# Questions about a minibinder for the bacterial protein HU-beta

**What is the target?** The target is HU-beta, a bacterial DNA-binding protein.

Target sequence: MNKSELIEAIANGSGVTKADASRVLDTFMTTVTDALRSGDQVVLPGFGSFSTGNRSARTGRNPQTGETIEIKASRVAKFKAGKSLKEAVQEA

What does the design look like at the start? It is a 93-residue minibinder made of helices.

Starting sequence: SLEDRIIPALDDARDDLRTIRFFGKVVQRSSGRERKAVADDLQALIDDFRKENMPALKRLARLTRDPEAKRALQDEIREARRALRRAEAIIAQ

How does it sit? Helices 1 and 2 of the binder lie against a strongly basic part of the target. On helix 1, D11, D12 and D15 meet the target's R55, S56, N54 and K78, while I7 and P8 rest on its R58. Further along, F22 and F23 cover the target's V43, with Q41 and S49 beside it. On helix 2, V38 touches the target's P45, D41 hydrogen-bonds to the backbone of its G46 and K83, L45 lies on its K80, and D48 pairs with its K86. Structures and outcomes alike are a prediction model's reading of the interface, not laboratory findings. In each round, a mutation is tried on the parent sequence, the best design so far.

## Helix 1 along the strands and the arginines

What happens if the second phenylalanine of the F22/F23 pair becomes histidine, F23H?

Prediction: F23H scores above the parent sequence and is carried forward. F23 touches the target's V43 and S49; H23 keeps only V43, while the binder's A37 gains contact with the target's P45. A likely reason is that a smaller, more polar ring suits this mixed surface, which is only partly greasy.

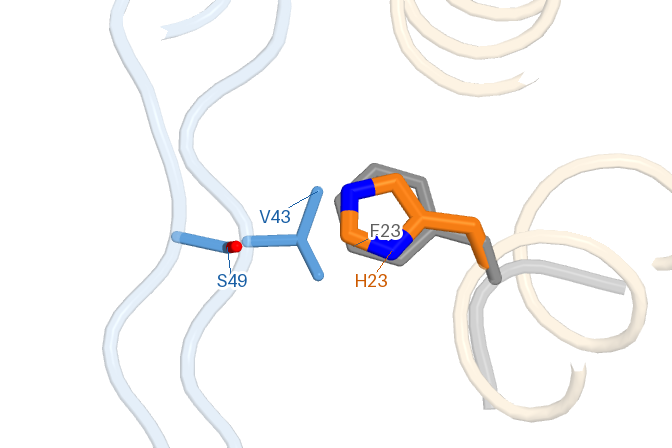
F23H, with the old side chain gray, the new one orange and the target's V43 and S49 blue. Dashes in these pictures mark polar contacts in a single prediction; the text goes by what most predictions agree on, which may be fewer bonds.

What if four positions change together, P8F/R18I/F22H/A44D, three on helix 1 and one on helix 2?

Prediction: P8F/R18I/F22H/A44D scores below the parent sequence, which stays. F8 still covers the target's R58, and D44 gains a salt bridge with its K86. Against that, R18 gives up a hydrogen bond to the backbone of the target's T52, and H22 no longer reaches its V43. These losses may outweigh the new charge pairs, but the round cannot say which mutation is to blame.

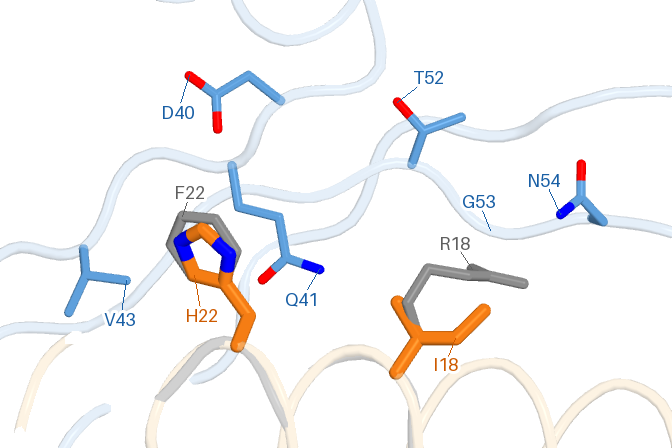
F22H and R18I, with the target's D40, Q41, V43, T52, G53 and N54.

D11 sits on helix 1 facing the target's R55 and S56. Can a tyrosine take its place, D11Y?

Prediction: D11Y is predicted to be very harmful, so the parent sequence stays. D11 hydrogen-bonds to S56, both side chain and backbone, and lies against R55. Y11 keeps only the R55 contact, and the binder's P8 loses its hold on the target's R58. Probably the large ring cannot replace a compact, negatively charged group here.

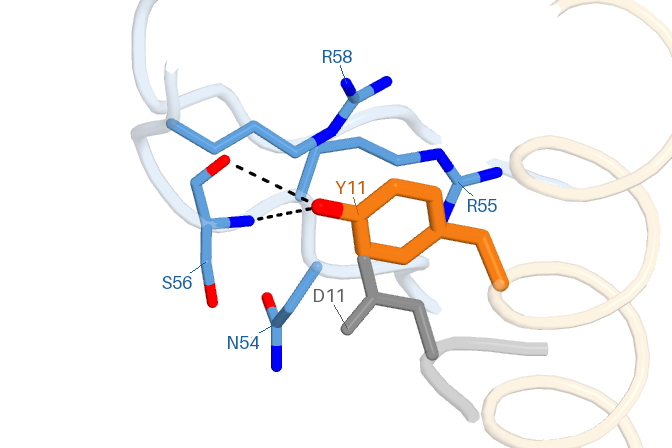
D11Y, with the target's N54, R55, S56 and R58.

One turn further along helix 1, D15 meets the target's G53, N54, R55 and K78. What does a greasy side chain do there, D15L?

Prediction: D15L comes out far behind in the prediction and is dropped. D15 forms salt bridges with R55 and K78 and a hydrogen bond to the backbone of N54. With L15 the model no longer places the binder reliably, so its new contacts cannot be read. Leucine has no charge to offer the two basic residues, which probably explains the drop.

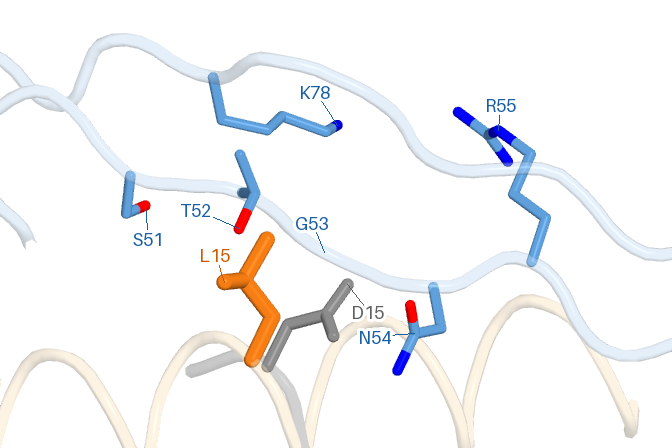
D15L, with the target's S51, T52, G53, N54, R55 and K78.

What if D11E/D15I/R18K/L45I are made together, two of them at the acidic positions just discussed?

Prediction: D11E/D15I/R18K/L45I is predicted to impair binding badly, and the parent sequence stays. Before the change, D11 and D15 hold the target's S56, N54, R55 and K78, R18 bonds to the backbone of T52, and L45 lies on K80. Afterwards the placement is too uncertain to interpret. Losing the charge at D15 is a plausible contributor, though the other three cannot be cleared.

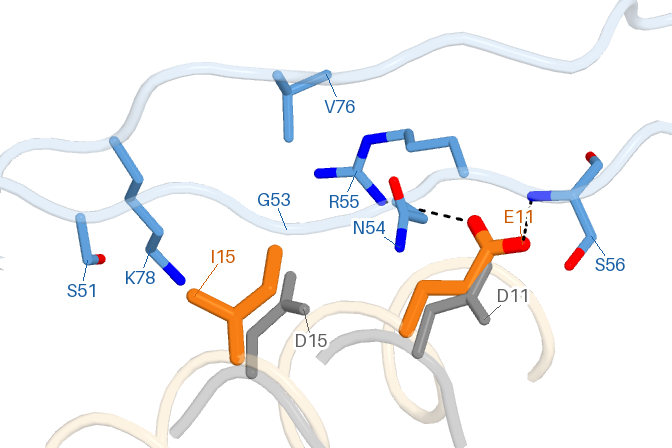
D15I and D11E, with the target's S51, G53, N54, R55, S56, V76 and K78.

## Helix 2 beside the lysines, and the start of helix 1

A44 is on helix 2, near the target's K83 and K86 but without a steady contact. What does a larger greasy residue do, A44I?

Prediction: A44I is predicted to be helpful and joins the parent sequence. I44 now covers K83 and K86, and around it the binder's D40 forms a salt bridge with K83, D41 touches G82 and V26 reaches V43. The likely gain is extra contact with the carbon-rich stems of the lysines.

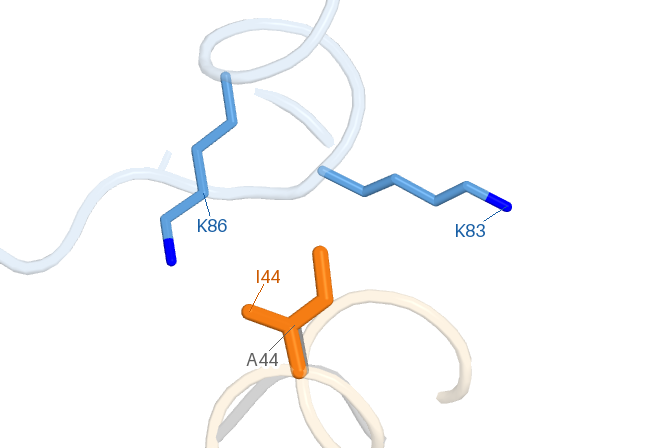
A44I, with the target's K83 and K86.

D4, at the start of helix 1, only grazes the target's R58. Does it matter if its charge goes, D4N?

Prediction: D4N is predicted to be harmless, level with the parent sequence, and is not carried forward. N4 hydrogen-bonds to R58, where D4 makes only slight contact. The polar bond may roughly offset the loss of a favorable charge.

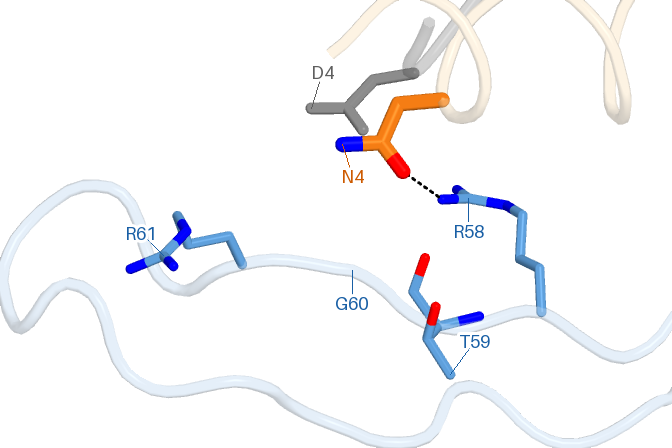
D4N, with the target's R58, T59, G60 and R61.

D40, on helix 2, pairs with the target's K83. What if the charge is reversed, D40K?

Prediction: D40K scores far below the parent sequence, which stays. The salt bridge disappears, although K40 still rests against K83. Two positive charges side by side should repel, and the rest of this surface is basic too.

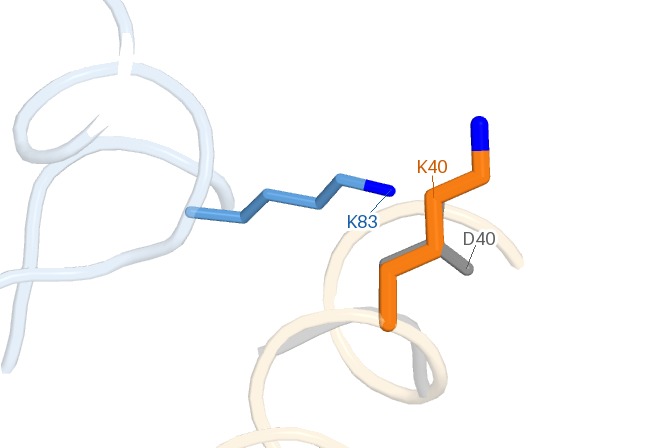
D40K, with the target's K83.

E34, also on helix 2, touches the target's P45. Is the shorter acid good enough, E34D?

Prediction: E34D comes out neither ahead nor behind in the prediction, and the parent sequence stays. D34 just grazes P45. The charge is unchanged and the lost contact is small, so a level result is unsurprising.

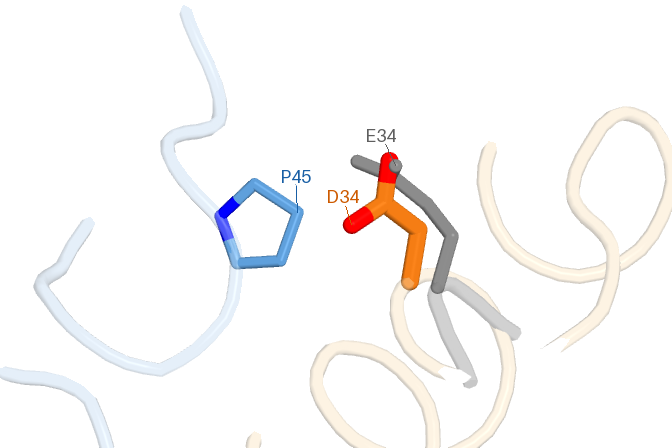
E34D, with the target's P45.

## The middle of helix 1, near Q41

T19 lightly touches the target's Q41, S49 and S51. What does swapping its hydroxyl for a methyl do, T19V?

Prediction: T19V is predicted to improve binding and is carried forward. V19 makes the same light contacts as T19. The one listed gain is a hydrogen bond from the backbone of the neighboring R18 to Q41. That is a small change, and the contacts do not fully explain the benefit.

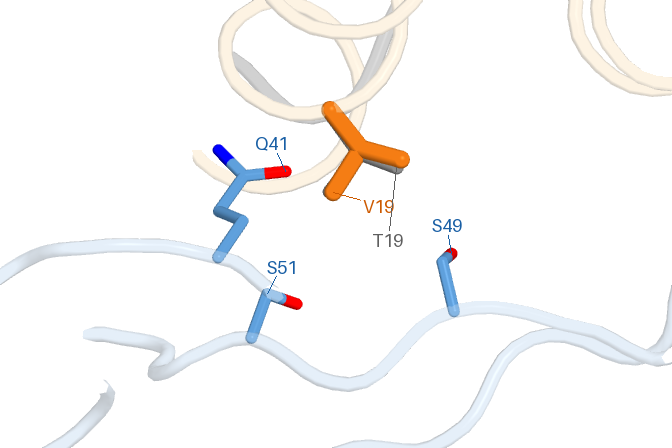
T19V, with the target's Q41, S49 and S51.

Can that neighbor, R18, be replaced by an aromatic residue, R18Y?

Prediction: R18Y scores below the parent sequence and is dropped. Y18 keeps the backbone hydrogen bond to the target's Q41, lies against that residue and adds a bond to the backbone of G39. The binder's E34 loses P45, a contact that seemed to matter little in E34D. The listed contacts therefore do not account for the drop.

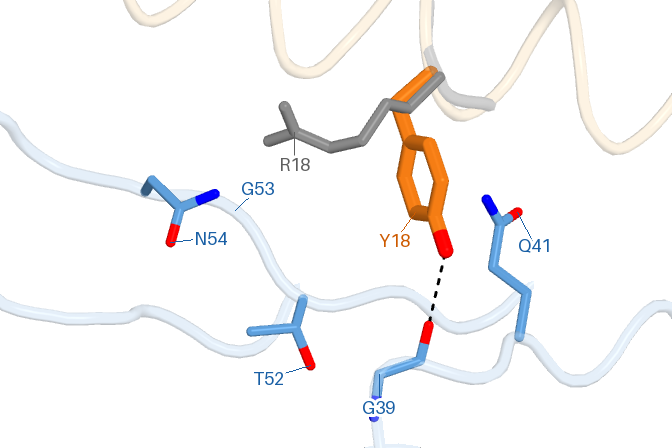
R18Y, with the target's G39, Q41, T52, G53 and N54.

What about a small greasy residue at the same place, R18V?

Prediction: R18V is predicted to be harmful, and the parent sequence stays. V18 only brushes Q41, without the backbone hydrogen bond. Elsewhere the binder's D4 pairs with R58 and D15 touches K78, while E34 again loses P45. Since R18Y keeps the backbone bond and still falls behind, losing that bond cannot be the whole story; something about arginine itself seems to be favored.

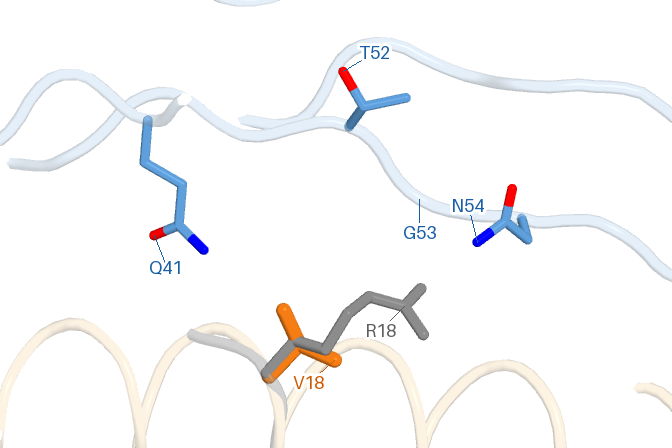
R18V, with the target's Q41, T52, G53 and N54.

## Both helices at once

What if large aromatic residues enter helix 2 while helix 1 loses a charge, D4Q/E34F/A37Y/D41W?

Prediction: D4Q/E34F/A37Y/D41W is predicted to impair binding severely, and the parent sequence stays. D41 hydrogen-bonds to the backbone of the target's G46 and K83, while E34 and A37 touch P45. After the change the model offers no dependable placement. Bulky rings replacing a small residue and two acids may not fit, but no single mutation can be singled out.

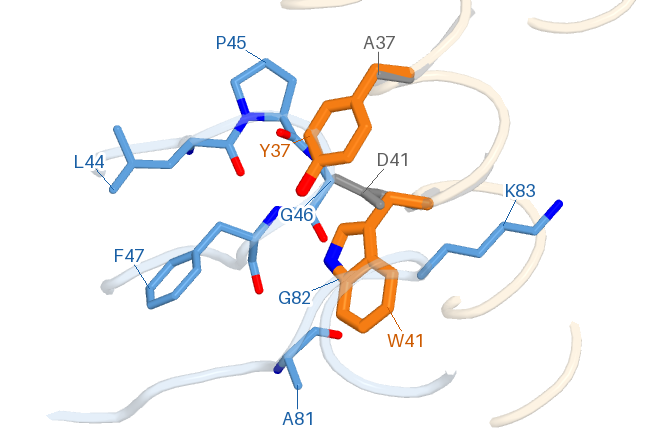
D41W and A37Y, laid onto the earlier design's pose, with the target's L44, P45, G46, F47, A81, G82 and K83.

And what if D11F/A37T/V38S/D48T are combined, again spanning both helices?

Prediction: D11F/A37T/V38S/D48T comes out far behind in the prediction, and the parent sequence stays. F11 still touches R55 and S56 but loses the hydrogen bonds to S56. S38 only grazes P45, T48 loses the salt bridge with K86, and P8 lets go of R58. T37 keeps its contact with P45. Lost acidic groups are a likely part of the cause, though their shares cannot be separated.

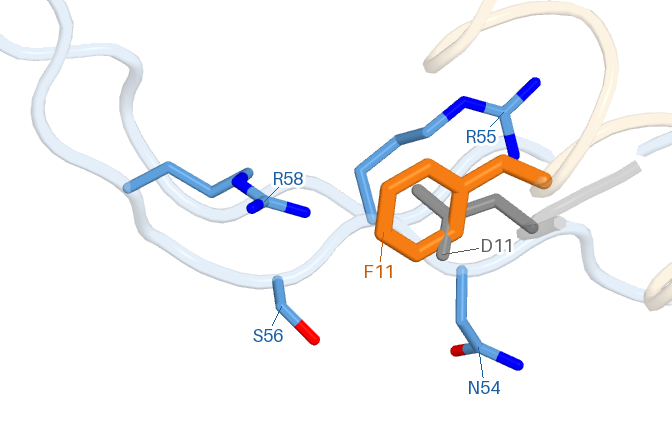
D11F, with the target's N54, R55, S56 and R58.

## The lysine side and the R58 corner

D16, on helix 1, forms salt bridges with the target's K78 and K80. Does it need its charge, D16N?

Prediction: D16N is predicted to make no real difference, and the parent sequence stays. N16 keeps a hydrogen bond to K80 but loses K78. One remaining polar contact may be enough here, with D15 nearby still facing K78.

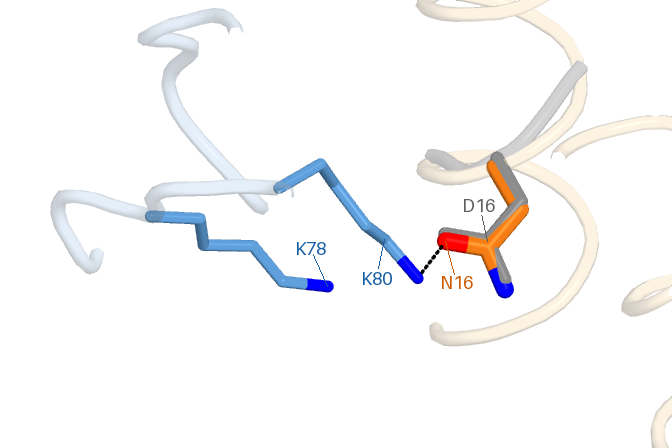
D16N, with the target's K78 and K80.

Back on helix 2, can I44 become a small polar residue, I44S?

Prediction: I44S scores about the same as the parent sequence and is not carried forward. S44 trades contact with K83 and K86 for a hydrogen bond to K86. The binder's D40 loses its salt bridge with K83, and E34 loses P45. The new polar bond may balance the lost greasy contact.

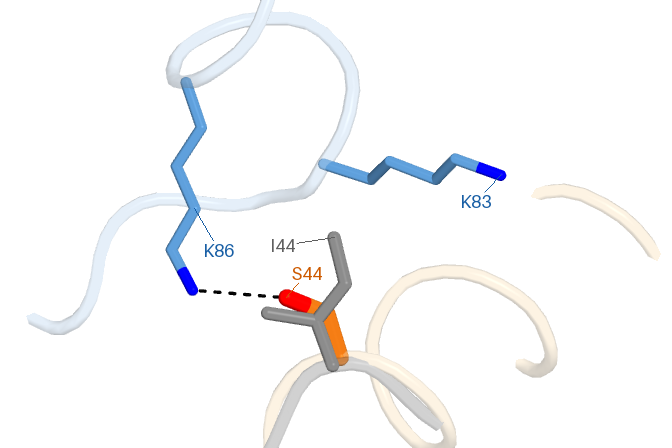
I44S, with the target's K83 and K86.

Does D4N behave differently now that the parent sequence has changed?

Prediction: D4N again proves harmless without being helpful, and the parent sequence stays. N4 hydrogen-bonds to R58, while the binder's P8 loses its contact with that same arginine. One contact seems to replace the other.

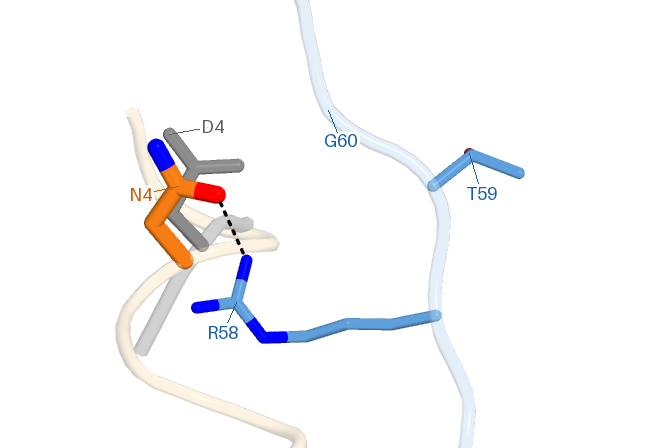
D4N on the later parent sequence, with the target's R58, T59 and G60.

What if I6V/P8D/I44S/R85A come together, placing an acid near R58 and a serine near K86?

Prediction: I6V/P8D/I44S/R85A is predicted to improve binding and becomes the parent sequence. D8 forms a salt bridge with the target's R58, where P8 only rested on it. S44 bonds to K86, while D40 loses its contacts with K83. V6 and A85, like the residues they replace, have no steady contact with the target. The new opposite charge at position 8 is a plausible source of the gain, since I44S alone was level, but P8D was never tested by itself.

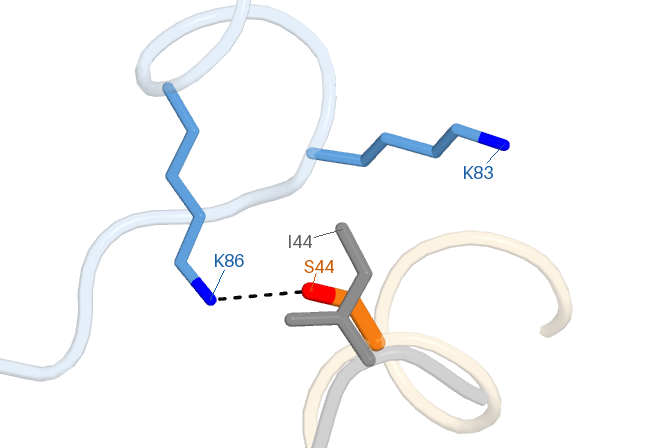
I44S within the four-mutation round, with the target's K83 and K86.

## What this target wants from a binder

Which design ends up best? It is the product of the last round, predicted to be far better than the start. It carries I6V, P8D, T19V, F23H, A44S and R85A.

Final sequence: SLEDRVIDALDDARDDLRVIRFHGKVVQRSSGRERKAVADDLQSLIDDFRKENMPALKRLARLTRDPEAKRALQDEIREARRALARAEAIIAQ

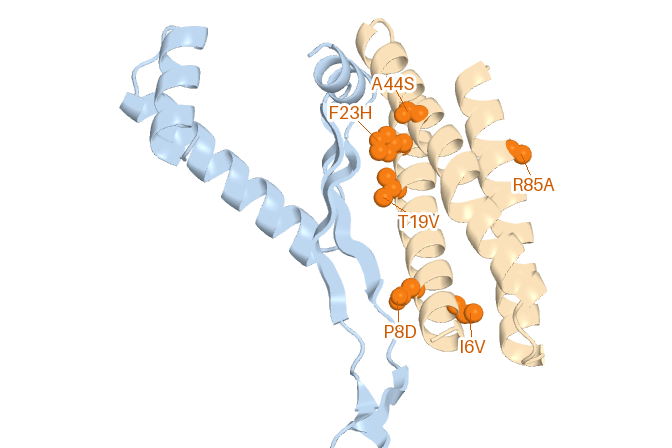
The whole final complex, target pale blue and binder pale orange, with the side chains that differ from the start as orange spheres.

Which positions carry the interface? The predictions favor an acidic helix 1 facing the target's basic residues. D15 is the clearest case: leucine alone is costly there. D11 also looks important, since tyrosine alone is costly; glutamate was seen only in a failing group, so it remains unjudged. An acid at position 8, near R58, looks promising but is not isolated.

What suits the rest? Position 23 favors histidine over phenylalanine, and position 19 favors valine over threonine. Position 18 favors arginine over tyrosine or valine, for reasons the contacts leave open. On helix 2, position 44 accepts isoleucine or serine about equally. D41 and D48 make sensible polar contacts, but were changed only in groups.

Where is there freedom? Asparagine is tolerated at positions 4 and 16, and aspartate at 34.

What should be avoided? The predictions speak against a positive charge at position 40, even though the final design no longer relies on D40 touching K83. They also speak against greasy or bulky replacements for the acids at 11 and 15. Crowding helix 2 with large aromatics looks risky, though that rests on a single combined round.